Q: The target is the bacterial hydrogenase maturation factor HypA: MHEVGIAEEIYRVCRQSVEANGGGRLARVRVAVGELSAVEPDLLEFAWRGVVAGGPDESAELVIEWRPAVQVCTNCGHRTGGNHTARGAWLSVCPQCGGLMSIEGGRELDIIDLTIEEGG

The starting nanobody, numbered sequentially along its chain, is: QVQLVESGGGLVQAGGSLRLSCAASGYTSSIRAMGWFRQAPGKEREGVAAMTLSGGVTLYADSVKGRFTISRDKGKNTVYLQMDSLKPEDTATYYCAALVRPPGGSSYFQWGQGTQVTVSS

Predicted starting complex, target first:
């Protein structure tokens, strides 16, 4: 459901951009995908393959830039790394000052750029 | 409806080989891509390999490149995963998946039941 619809929307936007640039073939699109977006990167890539299959852009590459969520102390600004957050341990006490930690980032779902080639 | 049936899983020694098969049936003309995912106990599901049925475009996870090969029978909707140089970390349940685009309908994923691959050291 989620990843297929997202892949379809990404491709629609890419085609609009290709046509606005005078046509051509989509070679690559780069997307930022946040850890908290509820989008599974491997499923999004698989969905992309099916969405572009059989069309003029069948070989177009989807490049996913993973954007982890990080914890940041609300009192002192201390940051903890993004990879400890696989499940459910988000609210913790800051190791530097004892303040409450909050979550930054990880909600991205954005096209970063795309690459267009002359058809051939 | 599309149905996917996997076969070919089993127990194999490290360094060995297995060949998985995924046979699609039902409304197979709506399938745009097929692929393999795997899930080991305590780990998240991950993509392994995928291919388009129309153009032969293939994808592989970095962890399996050079060791696994996805392929298909032309004229049939059967997809294979040749797994060579198997390692204990390849142990997982392997699932076949299809991206299906019915005429006039929304696209969706169809999944197989899974087949177990166990690689002993």
């Amino acid at each position: 459901m989620h990843e297929v619809g997202i892949a379809e929307e990404i491709y629609r936007v890419c085609r609009q951009s290709v046509e606005a640039n005078g046509g051509g073939r989509l070679a690559r699109v780069r997307v930022a995908v946040g850890e908290l977006s509820a989008v599974e990167p491997d499923l999004l890539e698989f969905a992309w393959r099916g969405v572009v299959a059989g069309g003029p852009d069948e070989s177009a590459e989807l490049v996913i830039e993973w954007r982890p969520a990080v914890q940041v102390c609300t009192n002192c600004g201390h940051r903890t790394g993004g990879n400890h957050t696989a499940r459910g341990a988000w609210l913790s006490v800051c190791p530097q000052c004892g303040g409450l930690m909050s979550i930054e980032g990880g909600r991205e779902l954005d096209i970063i750029d795309l690459t267009i080639e002359e058809g051939g | 409806q599309v149905q996917l049936v996997e076969s070919g899983g089993g127990l194999v020694q490290a360094g060995g080989s297995l060949r998985l098969s995924c046979a699609a049936s039902g409304y197979t003309s709506s399938i745009r891509a097929m692929g393999w995912f795997r899930q080991a106990p305590g780990k998240e599901r991950e993509g392994v390999a995928a291919m388009t049925l129309s153009g032969g475009v293939t994808l592989y996870a970095d962890s399996v490149k050079g060791r696994f090969t996805i392929s298909r029978d032309k004229g049939k909707n059967t997809v294979y995963l040749q797994m060579d140089s198997l390692k204990p970390e390849d142990t997982a349940t392997y699932y076949c998946a299809a991206l299906v685009r019915p005429p006039g309908g929304s696209s969706y994923f169809q999944w197989g039941q899974g087949t177990q691959v166990t690689v002993s050291s």

A: All structures and binding outcomes discussed here are computed predictions, not measurements.

Q: Does putting phenylalanine in place of the binder's Ser54 and leucine in place of its Phe109 reduce binding?

A: Yes, predicted binding falls. Ser54 in CDR2 hydrogen-bonds to the target's Glu58, whereas phenylalanine finds no lasting partner. Phe109 in CDR3 lies against the target's Glu3, Val4, Leu43, Phe46 and Ala47; leucine meets Phe46 and Arg49 in a different pose. The starting design remains the template, the best so far, on which swaps are made.

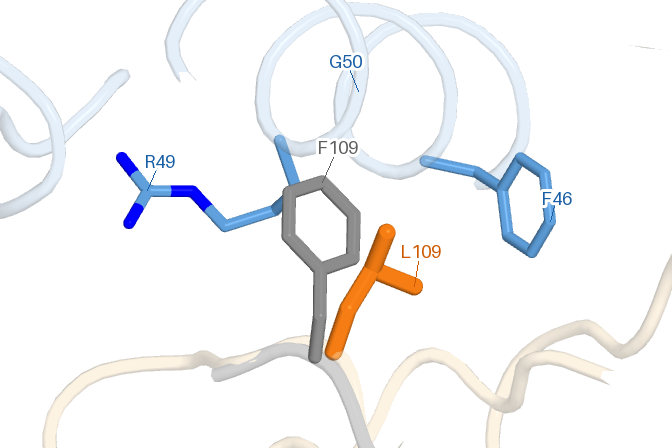
Leucine (orange) in place of Phe109 (gray), with target Phe46, Arg49 and Gly50 (blue) and the old binder laid onto the new pose. Dashes in these pictures mark polar contacts in a single prediction; a bond that most other predictions lack is treated as absent in the text.

Q: Could serine in place of Gly55, threonine in place of Val57 and leucine in place of Phe109 give a tighter hold?

A: No, the modelled hold stays similar, so the template stands. The pose changes, however. In CDR2, Val57 rests on the target's Arg49 and Glu58, while threonine meets Glu40 and Leu43. The new serine grazes target Glu40, and the leucine again lies on target Phe46 and Arg49.

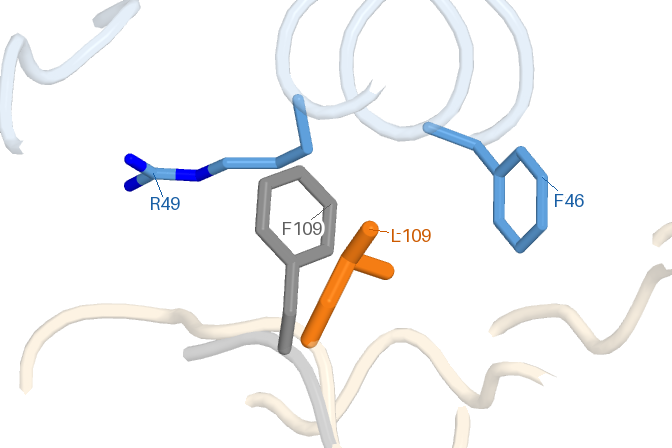
Leucine in place of Phe109, overlaid in the new pose, with target Phe46 and Arg49.

Q: Tell me whether lysine in place of Ala97 improves affinity.

A: No, predicted affinity drops sharply. Ala97, at the base of CDR3, sits against the target's Phe46, and with lysine the binder cannot be placed reliably. A long, charged side chain probably fits poorly beside that ring.

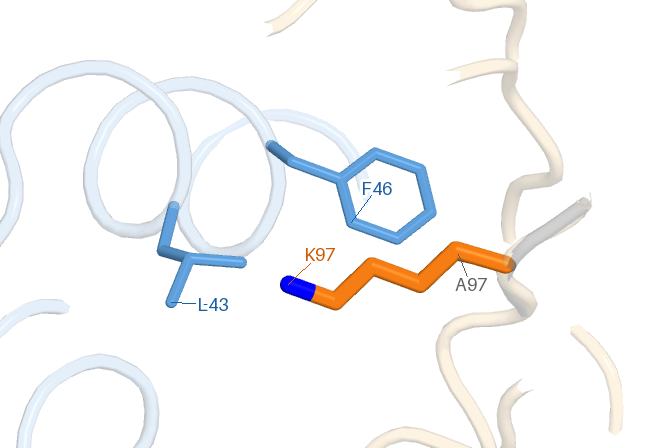
Lysine in place of Ala97, overlaid on the earlier pose, with target Leu43 and Phe46.

Q: What are valine in place of Arg32, valine in place of Gly35 and glycine in place of Ser107 likely to do to binding?

A: They are predicted to diminish it greatly. In the template's CDR1, Arg32 hydrogen-bonds to the backbone of target Ala53, and Gly35 brushes target Phe46. Ser107 in CDR3 bonds to target Glu8. The swaps remove both bonding side chains and add bulk, but the pose is uncertain and no single swap can be blamed.

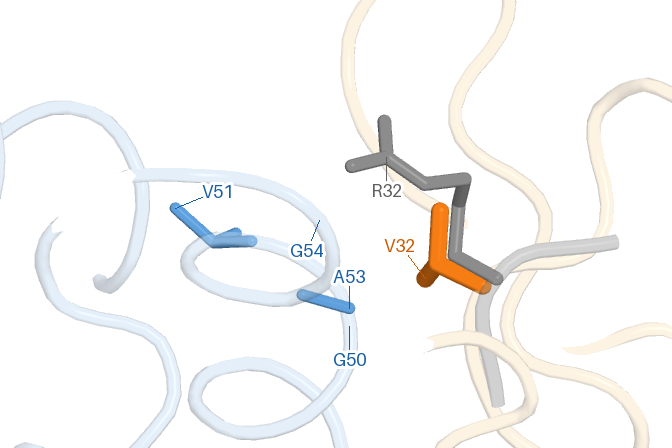
Valine in place of Arg32, overlaid on the earlier pose, with target Gly50, Val51, Ala53 and Gly54.

Q: Do arginine in place of Ala33 and tyrosine in place of Leu99 reduce binding?

A: Yes, binding is expected to weaken. Ala33 in CDR1 skims the target's Phe46, Arg49 and Gly50, while Leu99 in CDR3 presses on target Phe46, Ala47 and Gly50. Larger, more polar residues may crowd this helix, though no dependable pose confirms that.

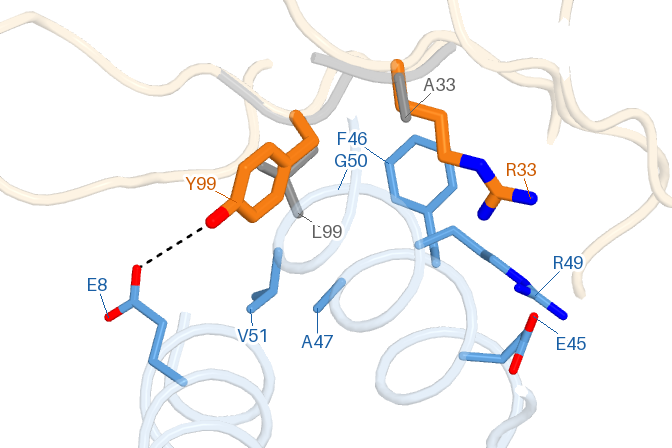
Tyrosine in place of Leu99 and arginine in place of Ala33, with target Phe46, Ala47, Arg49 and Gly50.

Q: Could serine in place of Gly55, alanine in place of Ser107 and leucine in place of Phe109 tighten the hold?

A: No, the predicted hold is similar, and the template stays. The binder sits differently, with its Leu109 on target Phe46 and Arg49. Alanine lacks the hydroxyl that bonds to target Glu8 and only grazes target Glu45 and Arg49, while the new serine has no regular partner.

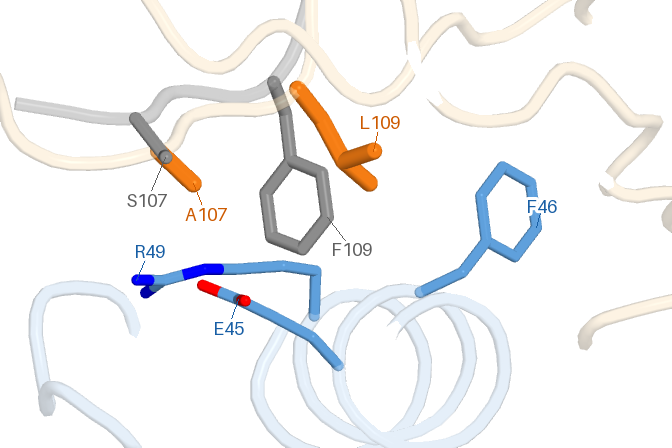
Leucine in place of Phe109 and alanine in place of Ser107, overlaid in the new pose, with target Glu45, Phe46 and Arg49.

Q: Tell me whether valine in place of Leu59 and leucine in place of Phe109 improve affinity.

A: Yes, computed affinity improves, and this variant becomes the template. Leu59 in CDR2 leans on target Arg49, which the shorter valine scarcely reaches. The binder's Leu109 this time stays on the hydrophobic patch of target Val4, Leu43 and Phe46, giving up Glu3 and Ala47. Both swaps trim contacts, so these do not explain the gain.

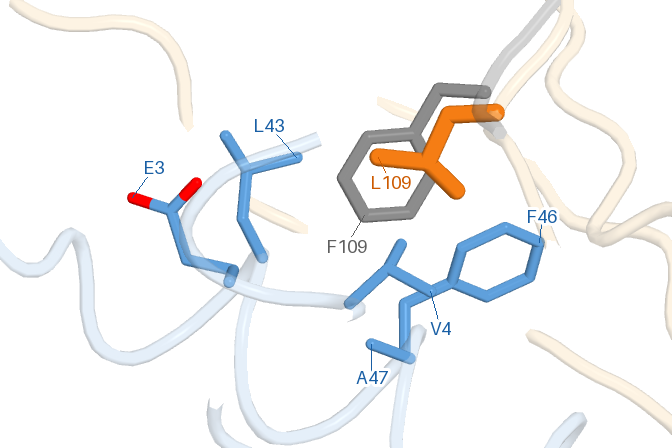
Leucine in place of Phe109, with target Glu3, Val4, Leu43, Phe46 and Ala47.

Q: What are arginine in place of Leu53, leucine in place of Val59 and phenylalanine in place of Leu109 likely to do?

A: Diminish binding, according to the prediction. Binder position 53 in CDR2 makes no lasting contact either way. The other swaps restore starting residues: leucine lies on target Glu45 and Arg49, and phenylalanine regains target Glu3 and Ala47. Meanwhile, the binder's Thr52 loses its hydrogen bond to target Glu58, which may contribute.

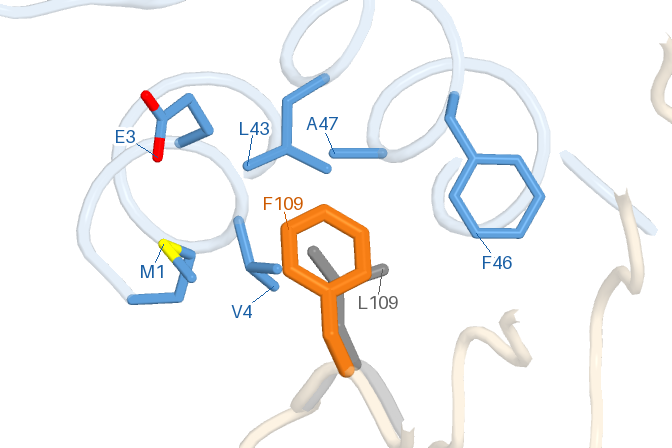
Phenylalanine in place of Leu109, with target Glu3, Val4, Leu43, Phe46 and Ala47.

Q: Does asparagine in place of Gly35 reduce binding?

A: Yes, predicted binding falls steeply, and no trustworthy pose emerges. Gly35 lightly touches the target's Phe46. Having no side chain, it probably leaves room for the ring, room that asparagine would fill with a polar amide.

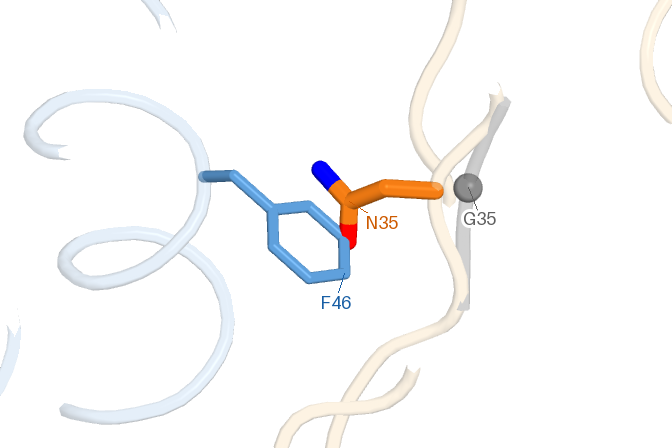
Asparagine in place of Gly35, overlaid on the earlier pose, with target Phe46.

Q: Could serine in place of Gly55, tyrosine in place of Val59 and phenylalanine in place of Leu99 give a tighter hold?

A: Yes, the modelled hold is tighter, and all three enter the template. Serine adds a hydrogen bond to target Glu58, and tyrosine reaches target Glu45. Phenylalanine keeps leucine's contacts with target Val4, Ala47 and Gly50 while trading Phe46 for Val51. A flat ring plausibly suits these small helix residues, but the credit cannot be divided among the swaps.

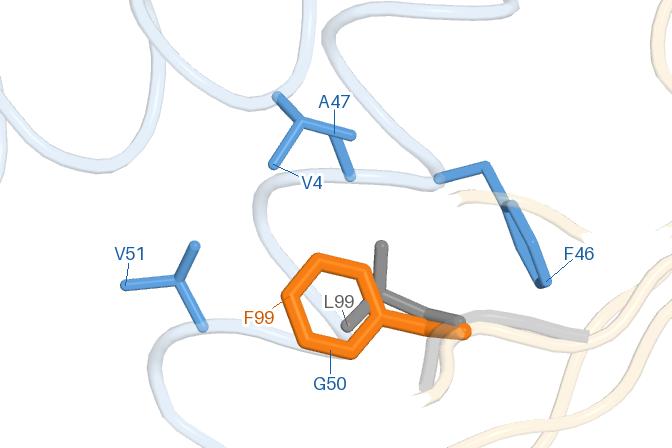
Phenylalanine in place of Leu99, with target Val4, Phe46, Ala47, Gly50 and Val51.

Q: Tell me whether arginine in place of Tyr59 and leucine in place of Arg101 improve affinity.

A: No, expected affinity drops a long way. Arg101 in CDR3 forms a salt bridge with target Glu8, which uncharged leucine cannot replace. In an altered pose, binder position 59 leaves target Glu45 for Met1, Glu3 and Leu43, forming a salt bridge to Glu3 and a hydrogen bond to the target's Ala38 backbone. Those new contacts apparently do not compensate.

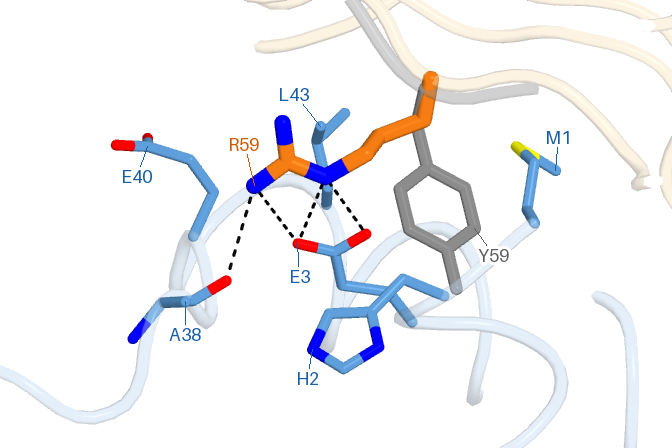
Arginine in place of Tyr59, overlaid in the new pose, with target Met1, Glu3, Ala38 and Leu43.

Q: What's glutamate in place of Gly105 likely to do to binding?

A: Likely nothing, by the prediction, so the template keeps glycine. Neither residue at this CDR3 position steadily engages the target, which presumably explains why the charge is tolerated.

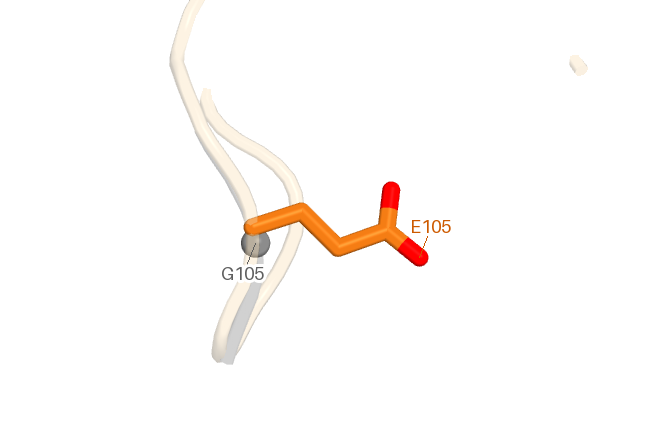
Glutamate in place of Gly105, with no target residue near enough to draw.

Q: Do isoleucine in place of Ala33, glycine in place of Tyr59 and aspartate in place of Phe99 reduce binding?

A: Yes, computed binding is much weaker, and the pose is unresolved. The variant removes the rings covering target Glu45 and the nonpolar patch around Ala47, and adds bulk near target Phe46. Aspartate's charge seems ill suited to that patch, though any of the swaps could contribute.

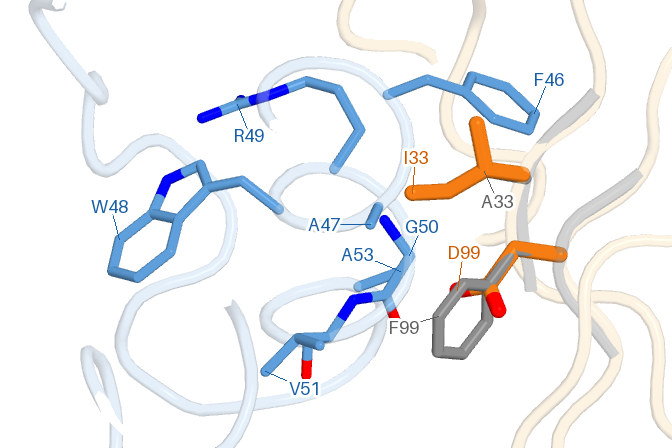
Aspartate in place of Phe99 and isoleucine in place of Ala33, overlaid on the earlier pose, with target Phe46, Ala47, Gly50 and Val51.

Q: Could aspartate in place of Thr52 tighten the hold?

A: No, the predicted hold stays similar, and the template keeps threonine. Aspartate still rests on target Ala53, but replaces a hydrogen bond to target Glu58 with a nearby like charge. The binder's Ser54 and Ser55 also lose bonds, to target Gly54 and Glu58 respectively. Its Tyr59 moves from target Glu45 to bond with Arg49, perhaps offsetting the losses.

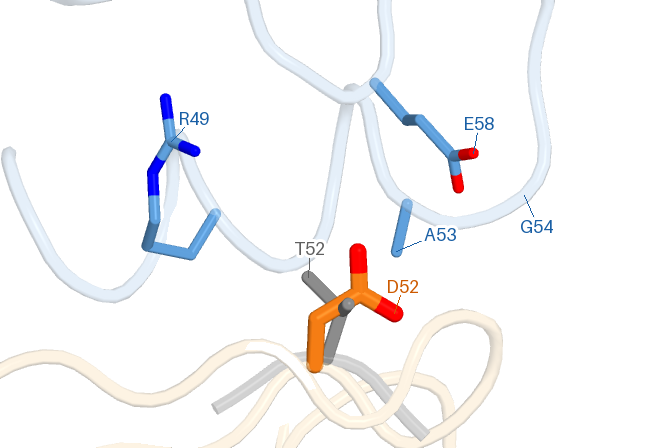
Aspartate in place of Thr52, with target Arg49, Ala53, Gly54 and Glu58.

Q: Tell me whether serine in place of Val57 improves affinity.

A: Yes, predicted affinity improves, making this the template. Valine only brushes the target's Arg49, Glu58 and Ser59, and serine has no stable contact. The benefit may be indirect: the binder's Tyr59 leaves target Glu45 to lie against Arg49 and hydrogen-bond to it, this time with the other CDR2 bonds intact.

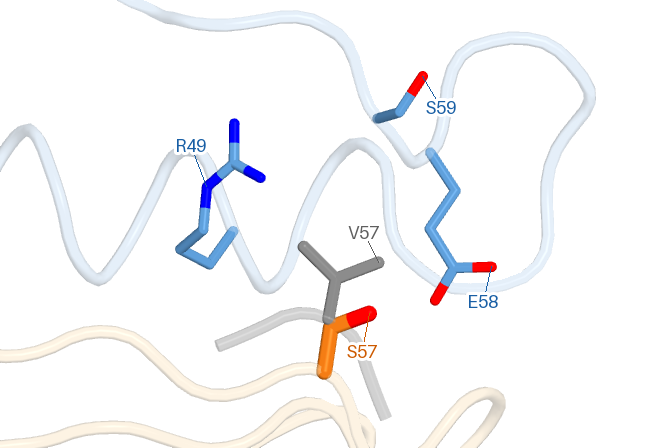
Serine in place of Val57, with target Arg49, Glu58 and Ser59.

Q: What are aspartate in place of Gly35, asparagine in place of Ser54 and leucine in place of Phe99 likely to do?

A: They are expected to diminish binding severely, leaving no reliable pose. The template's Ser54 bonds to target Glu58 and the Gly54 backbone, and its Phe99 covers the patch around target Ala47. Earlier templates accommodate leucine there, so a charge beside target Phe46 is a stronger suspect, although this variant does not isolate it.

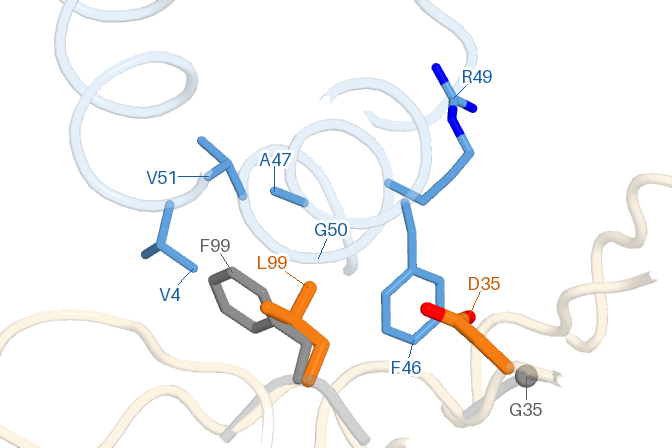
Leucine in place of Phe99 and aspartate in place of Gly35, overlaid on the earlier pose, with target Val4, Phe46, Ala47 and Val51.

Q: Do glycine in place of Ala98, lysine in place of Arg101 and valine in place of Ser107 reduce binding?

A: Yes, modelled binding falls heavily, and the binder's placement is doubtful. In the template, Ala98 grazes target Phe46, while Arg101 and Ser107 both engage target Glu8. Lysine keeps the charge with a different geometry, valine lacks a hydroxyl, and glycine may loosen CDR3. Any of these could matter.

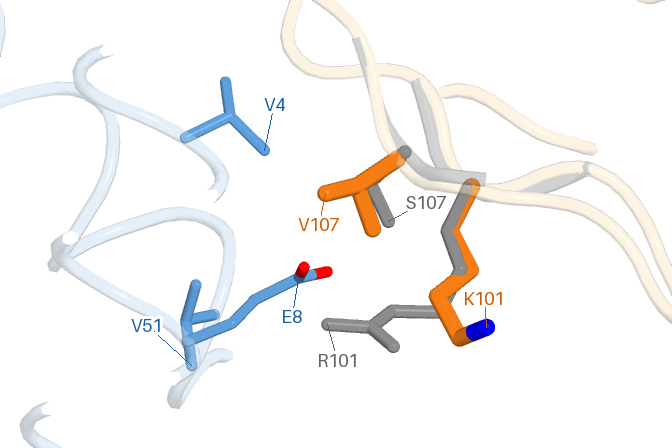
Valine in place of Ser107 and lysine in place of Arg101, overlaid on the earlier pose, with target Val4, Glu8 and Val51.

Q: Could tyrosine in place of Arg32, leucine in place of Tyr59 and phenylalanine in place of Leu109 give a tighter hold?

A: No, the predicted hold is far looser. The new tyrosine touches target Ala53 without arginine's bond to its backbone, and the leucine rests on target Glu45 with no bond to Arg49. Phenylalanine again adds target Glu3 and Ala47, but the lost hydrogen bonds may matter more.

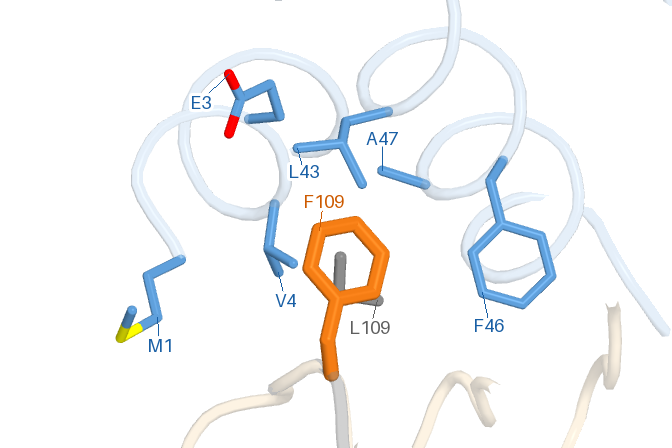
Phenylalanine in place of Leu109, with target Glu3, Val4, Leu43, Phe46 and Ala47.

Q: Which design is best overall?

A: The template carrying Ser55, Ser57, Tyr59, Phe99 and Leu109. It is predicted to bind far better than the starting nanobody, with a confidently modelled interface. Its sequence is: QVQLVESGGGLVQAGGSLRLSCAASGYTSSIRAMGWFRQAPGKEREGVAAMTLSSGSTYYADSVKGRFTISRDKGKNTVYLQMDSLKPEDTATYYCAAFVRPPGGSSYLQWGQGTQVTVSS

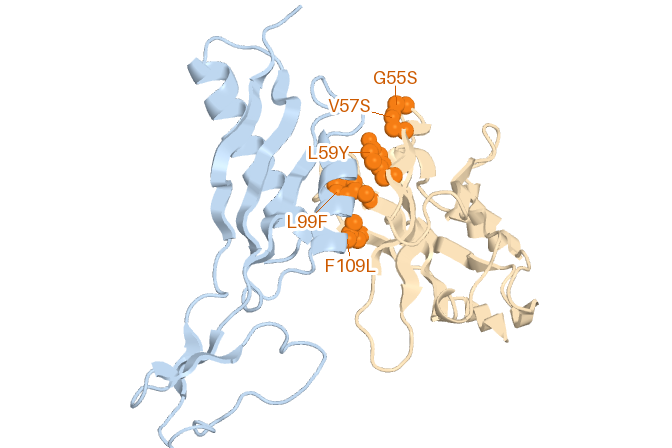
The final complex, with the target pale blue, the binder pale orange and side chains that differ from the start as orange spheres.

Q: What does this target want from a binder?

A: The predictions favor a hydrophobic cradle for the target's Leu43 and Phe46. The binder builds it from framework Phe37 and Trp111 together with Leu109, keeping the small Ala33, Gly35, Ala50 and Ala97 around the target's ring. Its aromatic Phe99 covers target Val4, Ala47, Gly50 and Val51.

Around that core, they favor matched polar partners. The hydroxyls of binder Thr52, Ser54 and Ser55 meet target Glu58, and binder Arg101 and Ser107 meet target Glu8. The binder's Tyr59, with a small serine nearby at 57, bonds to target Arg49. Its Arg32 bonds to the backbone of target Ala53, its Arg45 pairs with target Glu40, and its Gly47 backbone bonds to target Asp42.

The clearest things to avoid are larger polar or charged residues at binder positions 35 and 97, where single swaps sharply weaken predicted binding. Replacing the binder's Arg32 or Arg101, enlarging its Ala33 or making its position 99 polar also looks unfavorable, though that evidence comes only from combined swaps.